# Binder notebook: a nanobody against a bacterial ribonuclease P protein

Target: the ribonuclease P protein component from a Flavobacteriales bacterium.

Target sequence: MFSFHKQERLNNKKRINKLFRSGKFFSQEPFQIYWLETKQEKNIIELLVSVPKKNIKFAVNRNIIKRMVKEAYRLNKKALQEQVNREKKSFSVAIIYMNNKIPSYLYVEKKIKLILERFTTII

Starting nanobody sequence: QVQLQESGGGLVQAGGSLRLSCAASGRTFILEDMGWFRQAPGKEREFVAAVDLGDGKTYYADSVKGRFTISRDNAKNTVFLQMNSLKPEDTAVYYCAGLAYDGDPRDAEAIVYWGKGTQVTVSS

Co-folded model of the target and the binder:
């Protein structure tokens, strides 16, 4: 079953602040990724998807991109989530869209798959 | 990692003006909003003004509306606070603030990056 539950959403201000201040980062064009191991009771990945206003002017278009990223994540997170469960770890993650054009879903999914594969090798 | 550096603080008589600047450096692509908070001795940090680096929307505390104007440069790495009709009550350390996600720039708890602050003193 492919889901993206409320507890998988990074919305805690202290954890967001720590992620951006102290997190590790890498690039996978068109995305920038911040990540930080956290201490939580659940073995979970909390995800923040960001589409900056300076890159995508209109909110409707930013929401389209956010939905594409969240859908691609939802459909492709299984192997990563299983690894996180096995290793008893938790993470905060931000995926930030850096381009100024609306991408296709297929392009987004291809890149999200690469991001998640890379994540399994670095955590 | 983003660094914020304020300048332009100082001593000014009541009714006068000052212009504060804040320059951002480092991974500035992460910044969504920039703004200003201030802290008077013995008080909590309070919101002053903010600007959205994408669409240019501005936000002001009620206590400064009509007197203060926030603006940004074309490169969007520097914001300015023009402070007119200054009052002794405006005396504070002014901190540049940077928001790195779509949170509320008026909420101090949402602010990710802070400058070291610049003193503004308004004499009566």
């Amino acid at each position: 079953m492919f889901s993206f539950h409320k507890q998988e959403r990074l919305n805690n201000k202290k954890r967001i602040n720590k992620l951006f201040r102290s997190g590790k980062f890498f690039s996978q064009e068109p995305f920038q990724i911040y990540w930080l191991e956290t201490k939580q009771e659940k073995n979970i990945i909390e995800l923040l998807v960001s589409v900056p206003k300076k890159n995508i002017k209109f909110a409707v278009n930013r929401n389209i991109i956010k939905r594409m990223v969240k859908e691609a994540y939802r459909l492709n997170k299984k192997a990563l989530q299983e690894q996180v469960n096995r290793e008893k770890k938790s993470f905060s993650v931000a995926i930030i869209y850096m381009n100024n054009k609306i991408p296709s879903y297929l392009y987004v999914e291809k890149k999200i798959k690469l991001i998640l594969e890379r994540f399994t090798t670095i955590i | 990692q983003v660094q914020l550096q304020e300048s332009g603080g100082g001593l000014v008589q009541a009714g006068g003006s000052l212009r504060l600047s804040c320059a951002a450096s480092g991974r500035t692509f992460i910044l969504e909003d920039m703004g200003w908070f201030r802290q008077a001795p013995g008080k909590e940090r309070e919101f002053v003004a903010a600007v959205d680096l994408g669409d240019g929307k501005t936000y002001y505390a009620d206590s400064v509306k009509g007197r203060f104007t926030i603006s940004r440069d074309n490169a969007k790495n520097t914001v300015f606070l023009q402070m007119n009709s200054l009052k002794p009550e405006d005396t504070a350390v002014y901190y540049c603030a940077g928001l790195a996600y779509d949170g509320d720039p008026r909420d101090a708890e949402a602010i990710v990056y802070w400058g070291k602050g610049t003193q503004v003193t308004v004499s009566s």

Every structure and binding effect below came from computation; none was measured at the bench. Residues are numbered sequentially along each chain.

## 1. Tyrosine 113 to arginine

The starting design was the first incumbent. Its Tyr113, in CDR3, lay against the target's Phe20, and its side chain hydrogen-bonded to that residue's backbone. This mutation replaced the ring with a long, positively charged chain.

The mutant was predicted to be severely harmful, so the incumbent stayed. Arg113 still reached the backbone of target Phe20 but no longer lay against its ring. Nearby, the binder's Arg27 lost its hydrogen bond to target Gln32, and the backbones of Glu109 and Val112 lost theirs to target Asn17 and Arg21. A likely reason is that a positive charge is unwelcome so close to the target's own Arg21.

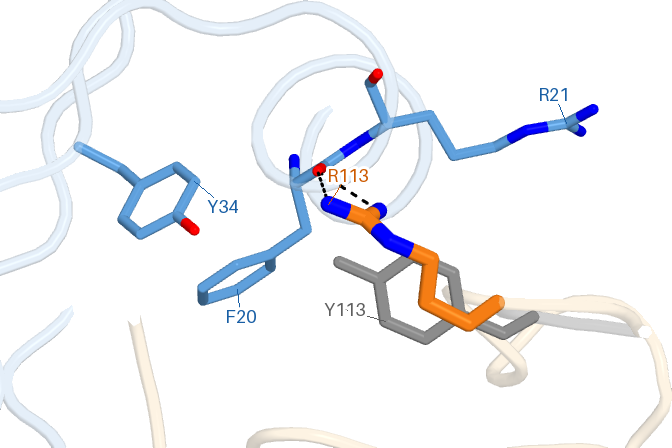
Close-up of tyrosine 113 to arginine, with the old side chain in gray, the new one in orange and target residues Phe20, Arg21 and Tyr34 in blue. In every panel, a dashed line is a polar contact in that particular model; the discussion ignores those that don't recur across predictions.

## 2. Glycine 54 to phenylalanine

Gly54 sits in CDR2, where it only grazed the target's Lys53 and Lys54. The mutation put a large aromatic ring where there had been no side chain at all.

This was predicted to be strongly harmful, and the incumbent stood. The model could no longer place the mutant on the target with confidence, so no new contacts can be read. The bulk of the ring is the probable problem, in a spot that had held only glycine.

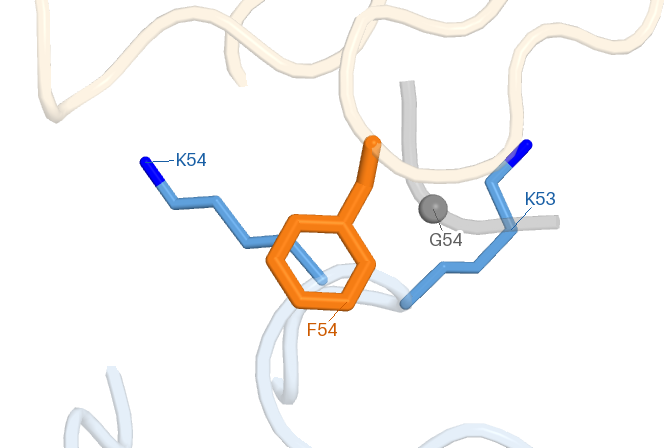
Close-up of glycine 54 to phenylalanine, with target residues Lys53 and Lys54.

## 3. Isoleucine 111 to arginine

Ile111, in CDR3, held the target through its backbone, which hydrogen-bonded to Asn17 and Arg21. The mutation left that backbone in place but exchanged a greasy side chain for a charged one.

The prediction was again severely harmful, and the incumbent was kept. No reliable placement emerged, so the fate of the backbone bonds is unknown. Adding positive charge beside target Arg21 probably counted against the mutant.

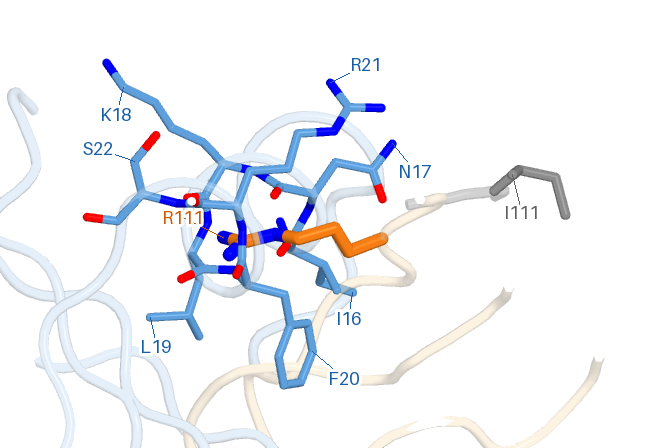
Close-up of isoleucine 111 to arginine, with the mutant laid onto the earlier design's pose and target residues Ile16, Asn17, Lys18, Leu19, Phe20, Arg21 and Ser22 drawn.

## 4. Arginine 27 to methionine, tyrosine 101 to asparagine, alanine 110 to serine

Three mutations arrived together. In CDR1, Arg27 lay along target Phe25 and hydrogen-bonded to Gln32 and Tyr34. In CDR3, Tyr101 rested on target Ile16 and Phe20, while Ala110 lightly brushed Lys13 and Asn17.

Together they were predicted to be very harmful, leaving the incumbent unchanged. The interface could not be modelled confidently. Methionine cannot replace arginine's hydrogen bonds, and asparagine lacks tyrosine's ring, but this mutant cannot show which mutation did the damage.

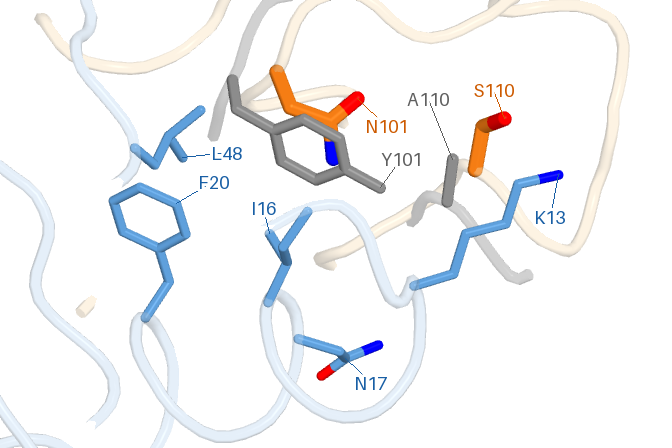
Close-up of tyrosine 101 to asparagine and alanine 110 to serine, with target residues Lys13, Ile16, Asn17, Phe20 and Leu48.

## 5. Valine 112 to isoleucine

Val112, in CDR3, nestled against target Asn17 while its backbone hydrogen-bonded to Arg21. Isoleucine is the same kind of side chain, one carbon larger.

The mutation was predicted to be harmless, with no real change either way, so the incumbent remained. Ile112 kept both interactions and also reached target Ile16. The extra greasy contact apparently added little.

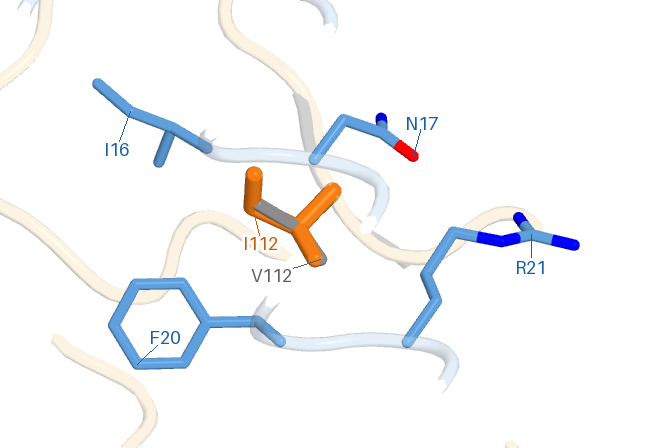
Close-up of valine 112 to isoleucine, with target residues Ile16, Asn17, Phe20 and Arg21.

## 6. Arginine 27 to lysine

This mutant returned to Arg27 alone, with its contact to target Phe25 and its hydrogen bonds to Gln32 and Tyr34. Lysine keeps the positive charge but has a simpler tip.

Even this modest swap was predicted to be strongly harmful, and the incumbent held. The mutant had no trustworthy placement. Charge alone therefore seems insufficient here; arginine's greater capacity for hydrogen bonding probably matters.

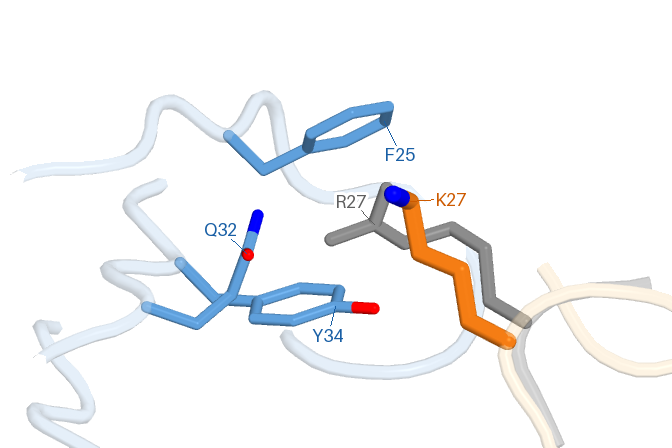
Close-up of arginine 27 to lysine, with target residues Phe25, Gln32 and Tyr34.

## 7. Valine 112 to threonine

Position 112 came up again, with valine still touching target Asn17 and its backbone still bonded to Arg21. Threonine is close to valine in size but carries a hydroxyl group.

This one was predicted to be helpful, by a plain margin, and it became the new incumbent. Thr112 kept the old interactions and added a side-chain hydrogen bond to target Asn17. A small polar group facing a polar residue is the likely source of the gain.

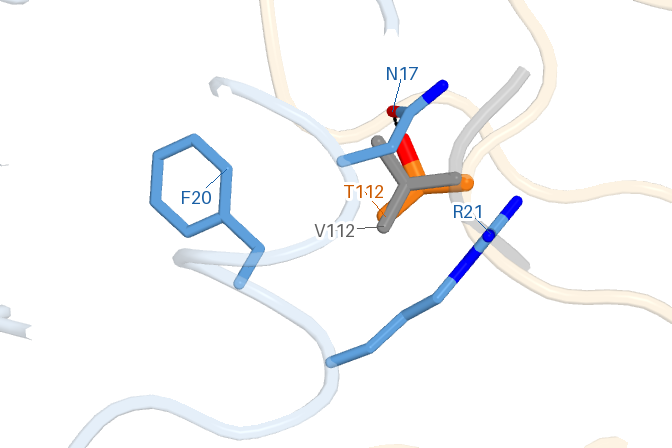
Close-up of valine 112 to threonine, with target residues Asn17, Phe20 and Arg21.

## 8. Threonine 112 to tyrosine

The new Thr112 was next replaced by tyrosine, which also has a hydroxyl but holds it at the end of a large ring. At stake were the contact and hydrogen bond with target Asn17 and the backbone bond to Arg21.

The mutation was predicted to be severely harmful, so threonine stayed. The model found no dependable placement. Size is the probable obstacle, since the smaller side chains tried here had been accommodated.

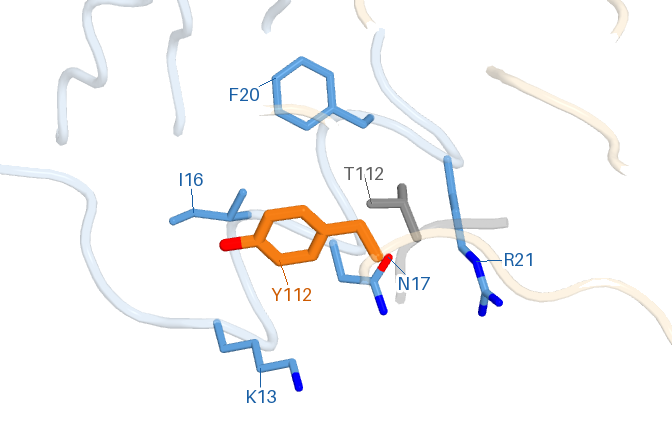
Close-up of threonine 112 to tyrosine, with target residues Lys13, Ile16, Asn17, Phe20 and Arg21.

## 9. Tyrosine 101 to tryptophan

In the incumbent, Tyr101 rested on target Ile16. The mutation exchanged its ring for tryptophan's larger double ring.

It was predicted to be clearly helpful and was carried forward alongside Thr112. Trp101 covered target Lys13 as well as Ile16 and hydrogen-bonded to Asn17, while the backbone of the binder's Ala110 gained a bond to that same asparagine. The broader aromatic surface probably explains much of the benefit.

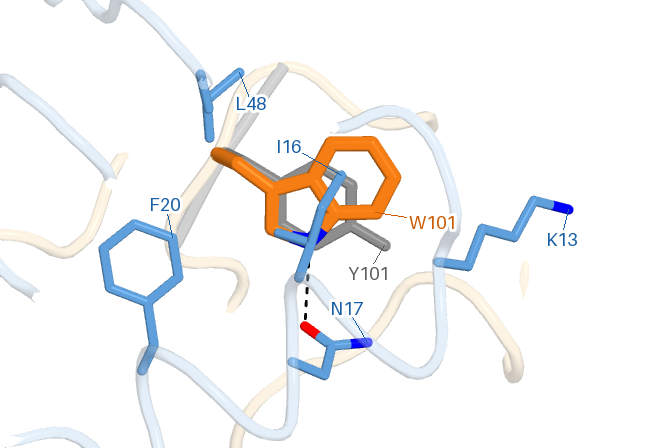
Close-up of tyrosine 101 to tryptophan, with target residues Lys13, Ile16, Asn17, Phe20 and Leu48.

## 10. Tyrosine 113 to histidine

Tyr113 now lay against both Phe20 and Arg21 of the target, its side chain still bonded to the backbone of Phe20. Histidine offered a smaller, more polar ring.

The result was predicted to be very harmful, and the incumbent survived. His113 touched only target Phe20. Thr112 gained contact with that residue, but Trp101 and the backbone of Ala110 lost their bonds to Asn17, and the backbone of Ile111 lost its bond to Arg21. Histidine's polarity may suit this greasy contact poorly.

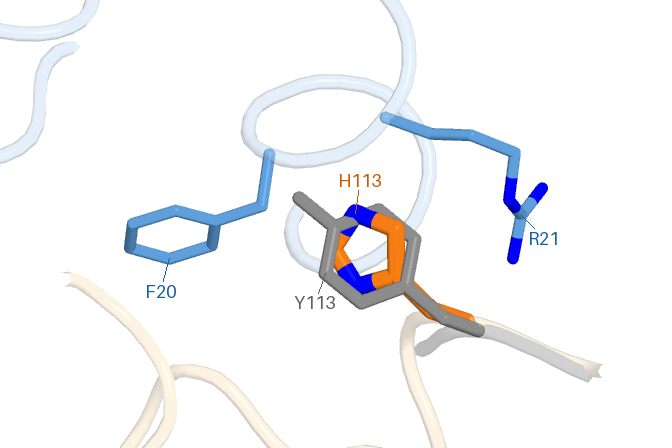
Close-up of tyrosine 113 to histidine, with target residues Phe20 and Arg21.

## 11. Tyrosine 113 to phenylalanine

Here the same tyrosine lost only its hydroxyl, the group needed for its side-chain hydrogen bond to the backbone of target Phe20. The ring remained.

The mutation was predicted to be harmless, roughly level with the incumbent, which kept its tyrosine. Phe113 still lay against target Phe20 and Arg21. The uncharged ring seems to matter more than the hydroxyl.

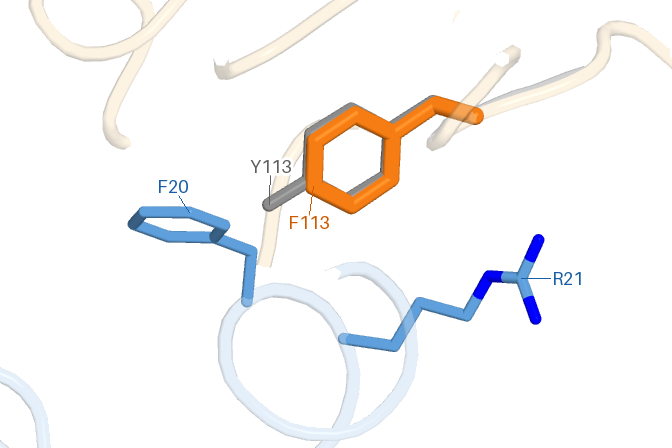
Close-up of tyrosine 113 to phenylalanine, with target residues Phe20 and Arg21.

## 12. Isoleucine 30 to tyrosine, alanine 100 to glutamine, glutamate 109 to tyrosine

In CDR1, Ile30 leaned on target Tyr34. In CDR3, Ala100 touched Phe20, and Glu109 contributed a backbone hydrogen bond to Asn17. All three were replaced by larger side chains.

The set was predicted to be strongly harmful and was dropped. Yet Tyr30 bonded to target Gln32 and touched Met98, Gln100 bonded to Tyr34 while still touching Phe20, and Tyr109 kept its backbone bond. Against this, the binder's Arg27 lost its bond to target Gln32, Phe29 left that same residue, and Asp55 lost contact with Lys53. These mixed changes do not fully explain so large a drop, nor do they identify a culprit.

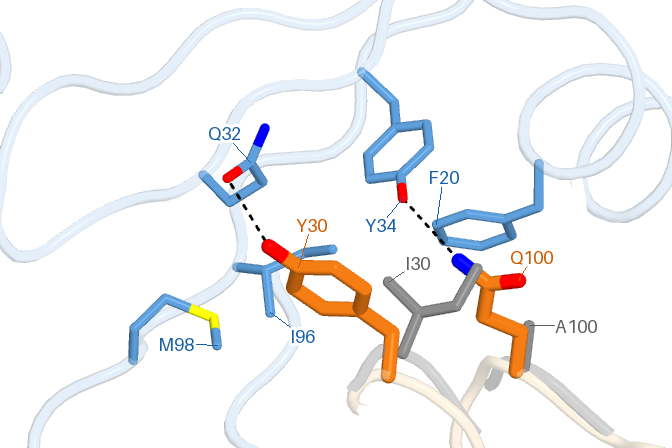
Close-up of isoleucine 30 to tyrosine and alanine 100 to glutamine, with target residues Phe20, Gln32, Tyr34, Ile96 and Met98.

## 13. Glutamate 32 to glutamine, aspartate 33 to alanine, tyrosine 113 to phenylalanine

Glu32, in CDR1, hydrogen-bonded to target Ser50 and touched Pro52. Its neighbor Asp33 had no steady contact with the target. Tyr113 was as before, and the mutant removed its hydroxyl along with two negative charges.

The trio was predicted to be helpful, plainly so, and all three mutations entered the incumbent. Gln32 preserved both of Glu32's interactions, Ala33 made none, and Phe113 kept its hold on target Phe20 and Arg21. Since phenylalanine 113 alone had been neutral, the gain probably involves position 32, position 33 or the combination; the contacts do not say how.

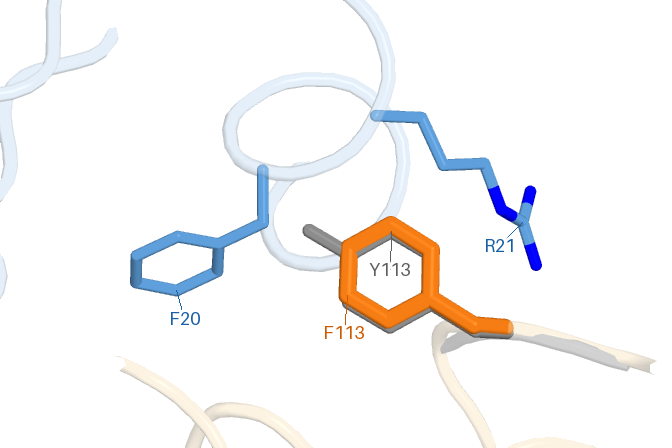
Close-up of tyrosine 113 to phenylalanine, with target residues Phe20 and Arg21.

## 14. Threonine 28 to leucine

Thr28, in CDR1, lay at the edge of the interface, just meeting target Lys54. The mutation traded its hydroxyl for a larger greasy side chain.

It was predicted to be harmless, with no meaningful difference, so threonine was retained. The backbone of Leu28 hydrogen-bonded to target Lys54, while the binder's Gln1 lost contact with Phe25. A position so peripheral can plausibly tolerate either side chain.

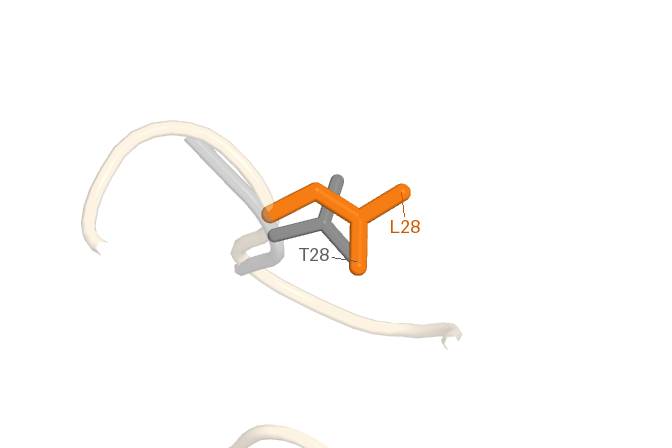
Close-up of threonine 28 to leucine, where no target residue is close enough to be drawn.

## 15. Threonine 112 to asparagine

Thr112 was tested once more, with its side-chain bond to target Asn17 and backbone bond to Arg21 in place. Asparagine is also polar, but differs in shape and is slightly larger.

The mutation was predicted to be harmful, though less drastically than tyrosine here, and the incumbent stayed. Asn112 shifted to target Phe20 and lost both bonds. Trp101 and the backbones of Glu109 and Ala110 also lost their bonds to Asn17. Polarity alone evidently does not suffice; threonine's compact shape probably helps.

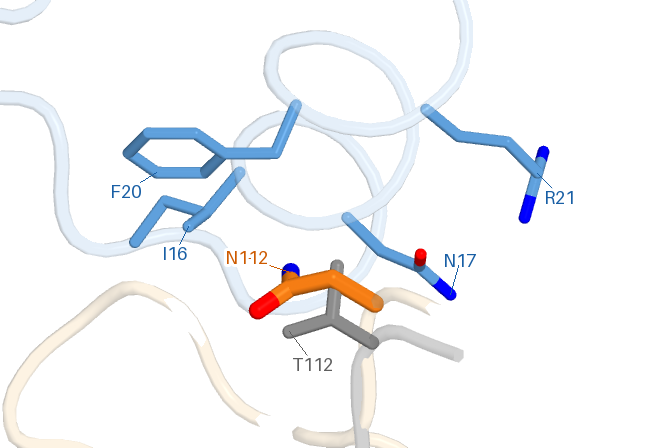
Close-up of threonine 112 to asparagine, with target residues Ile16, Asn17, Phe20 and Arg21.

## The final design

The last incumbent was the best overall, and was predicted to be far better than the starting design. It carries glutamine 32, alanine 33, tryptophan 101, threonine 112 and phenylalanine 113.

Final nanobody sequence: QVQLQESGGGLVQAGGSLRLSCAASGRTFILQAMGWFRQAPGKEREFVAAVDLGDGKTYYADSVKGRFTISRDNAKNTVFLQMNSLKPEDTAVYYCAGLAWDGDPRDAEAITFWGKGTQVTVSS

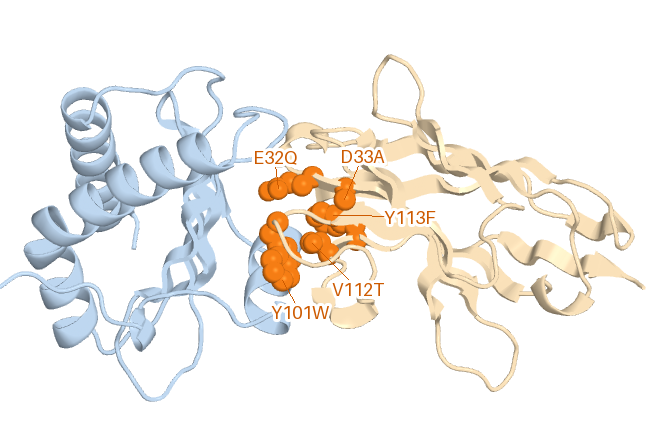
The whole final complex, with the target in pale blue, the binder in pale orange and the side chains that differ from the start shown as orange spheres.

## What this target wants from a binder

The predictions favor a CDR3 that meets the target's Lys13 to Arg21 stretch with aromatic rings and one compact polar side chain. Position 101 favors tryptophan over tyrosine. Position 113 accepts tyrosine or phenylalanine, but not arginine or histidine. Position 112 favors threonine; valine and isoleucine are serviceable, while asparagine and especially tyrosine are not. Position 111 should avoid arginine.

In CDR1, arginine 27 looks hard to replace: lysine failed alone, and methionine failed within a group. Position 28 is forgiving. Neutral residues at 32 and 33 accompanied a gain, but their separate effects are unknown. In CDR2, glycine 54 should not become phenylalanine.

Acidic residues at 52, 55, 102 and 107 form modelled salt bridges with target Lys53, Lys66 and Lys13. They were never mutated, so keeping them is a sensible inference rather than a tested lesson. The larger side chains tried together at 30, 100 and 109 are best avoided as a set, with individual blame unresolved.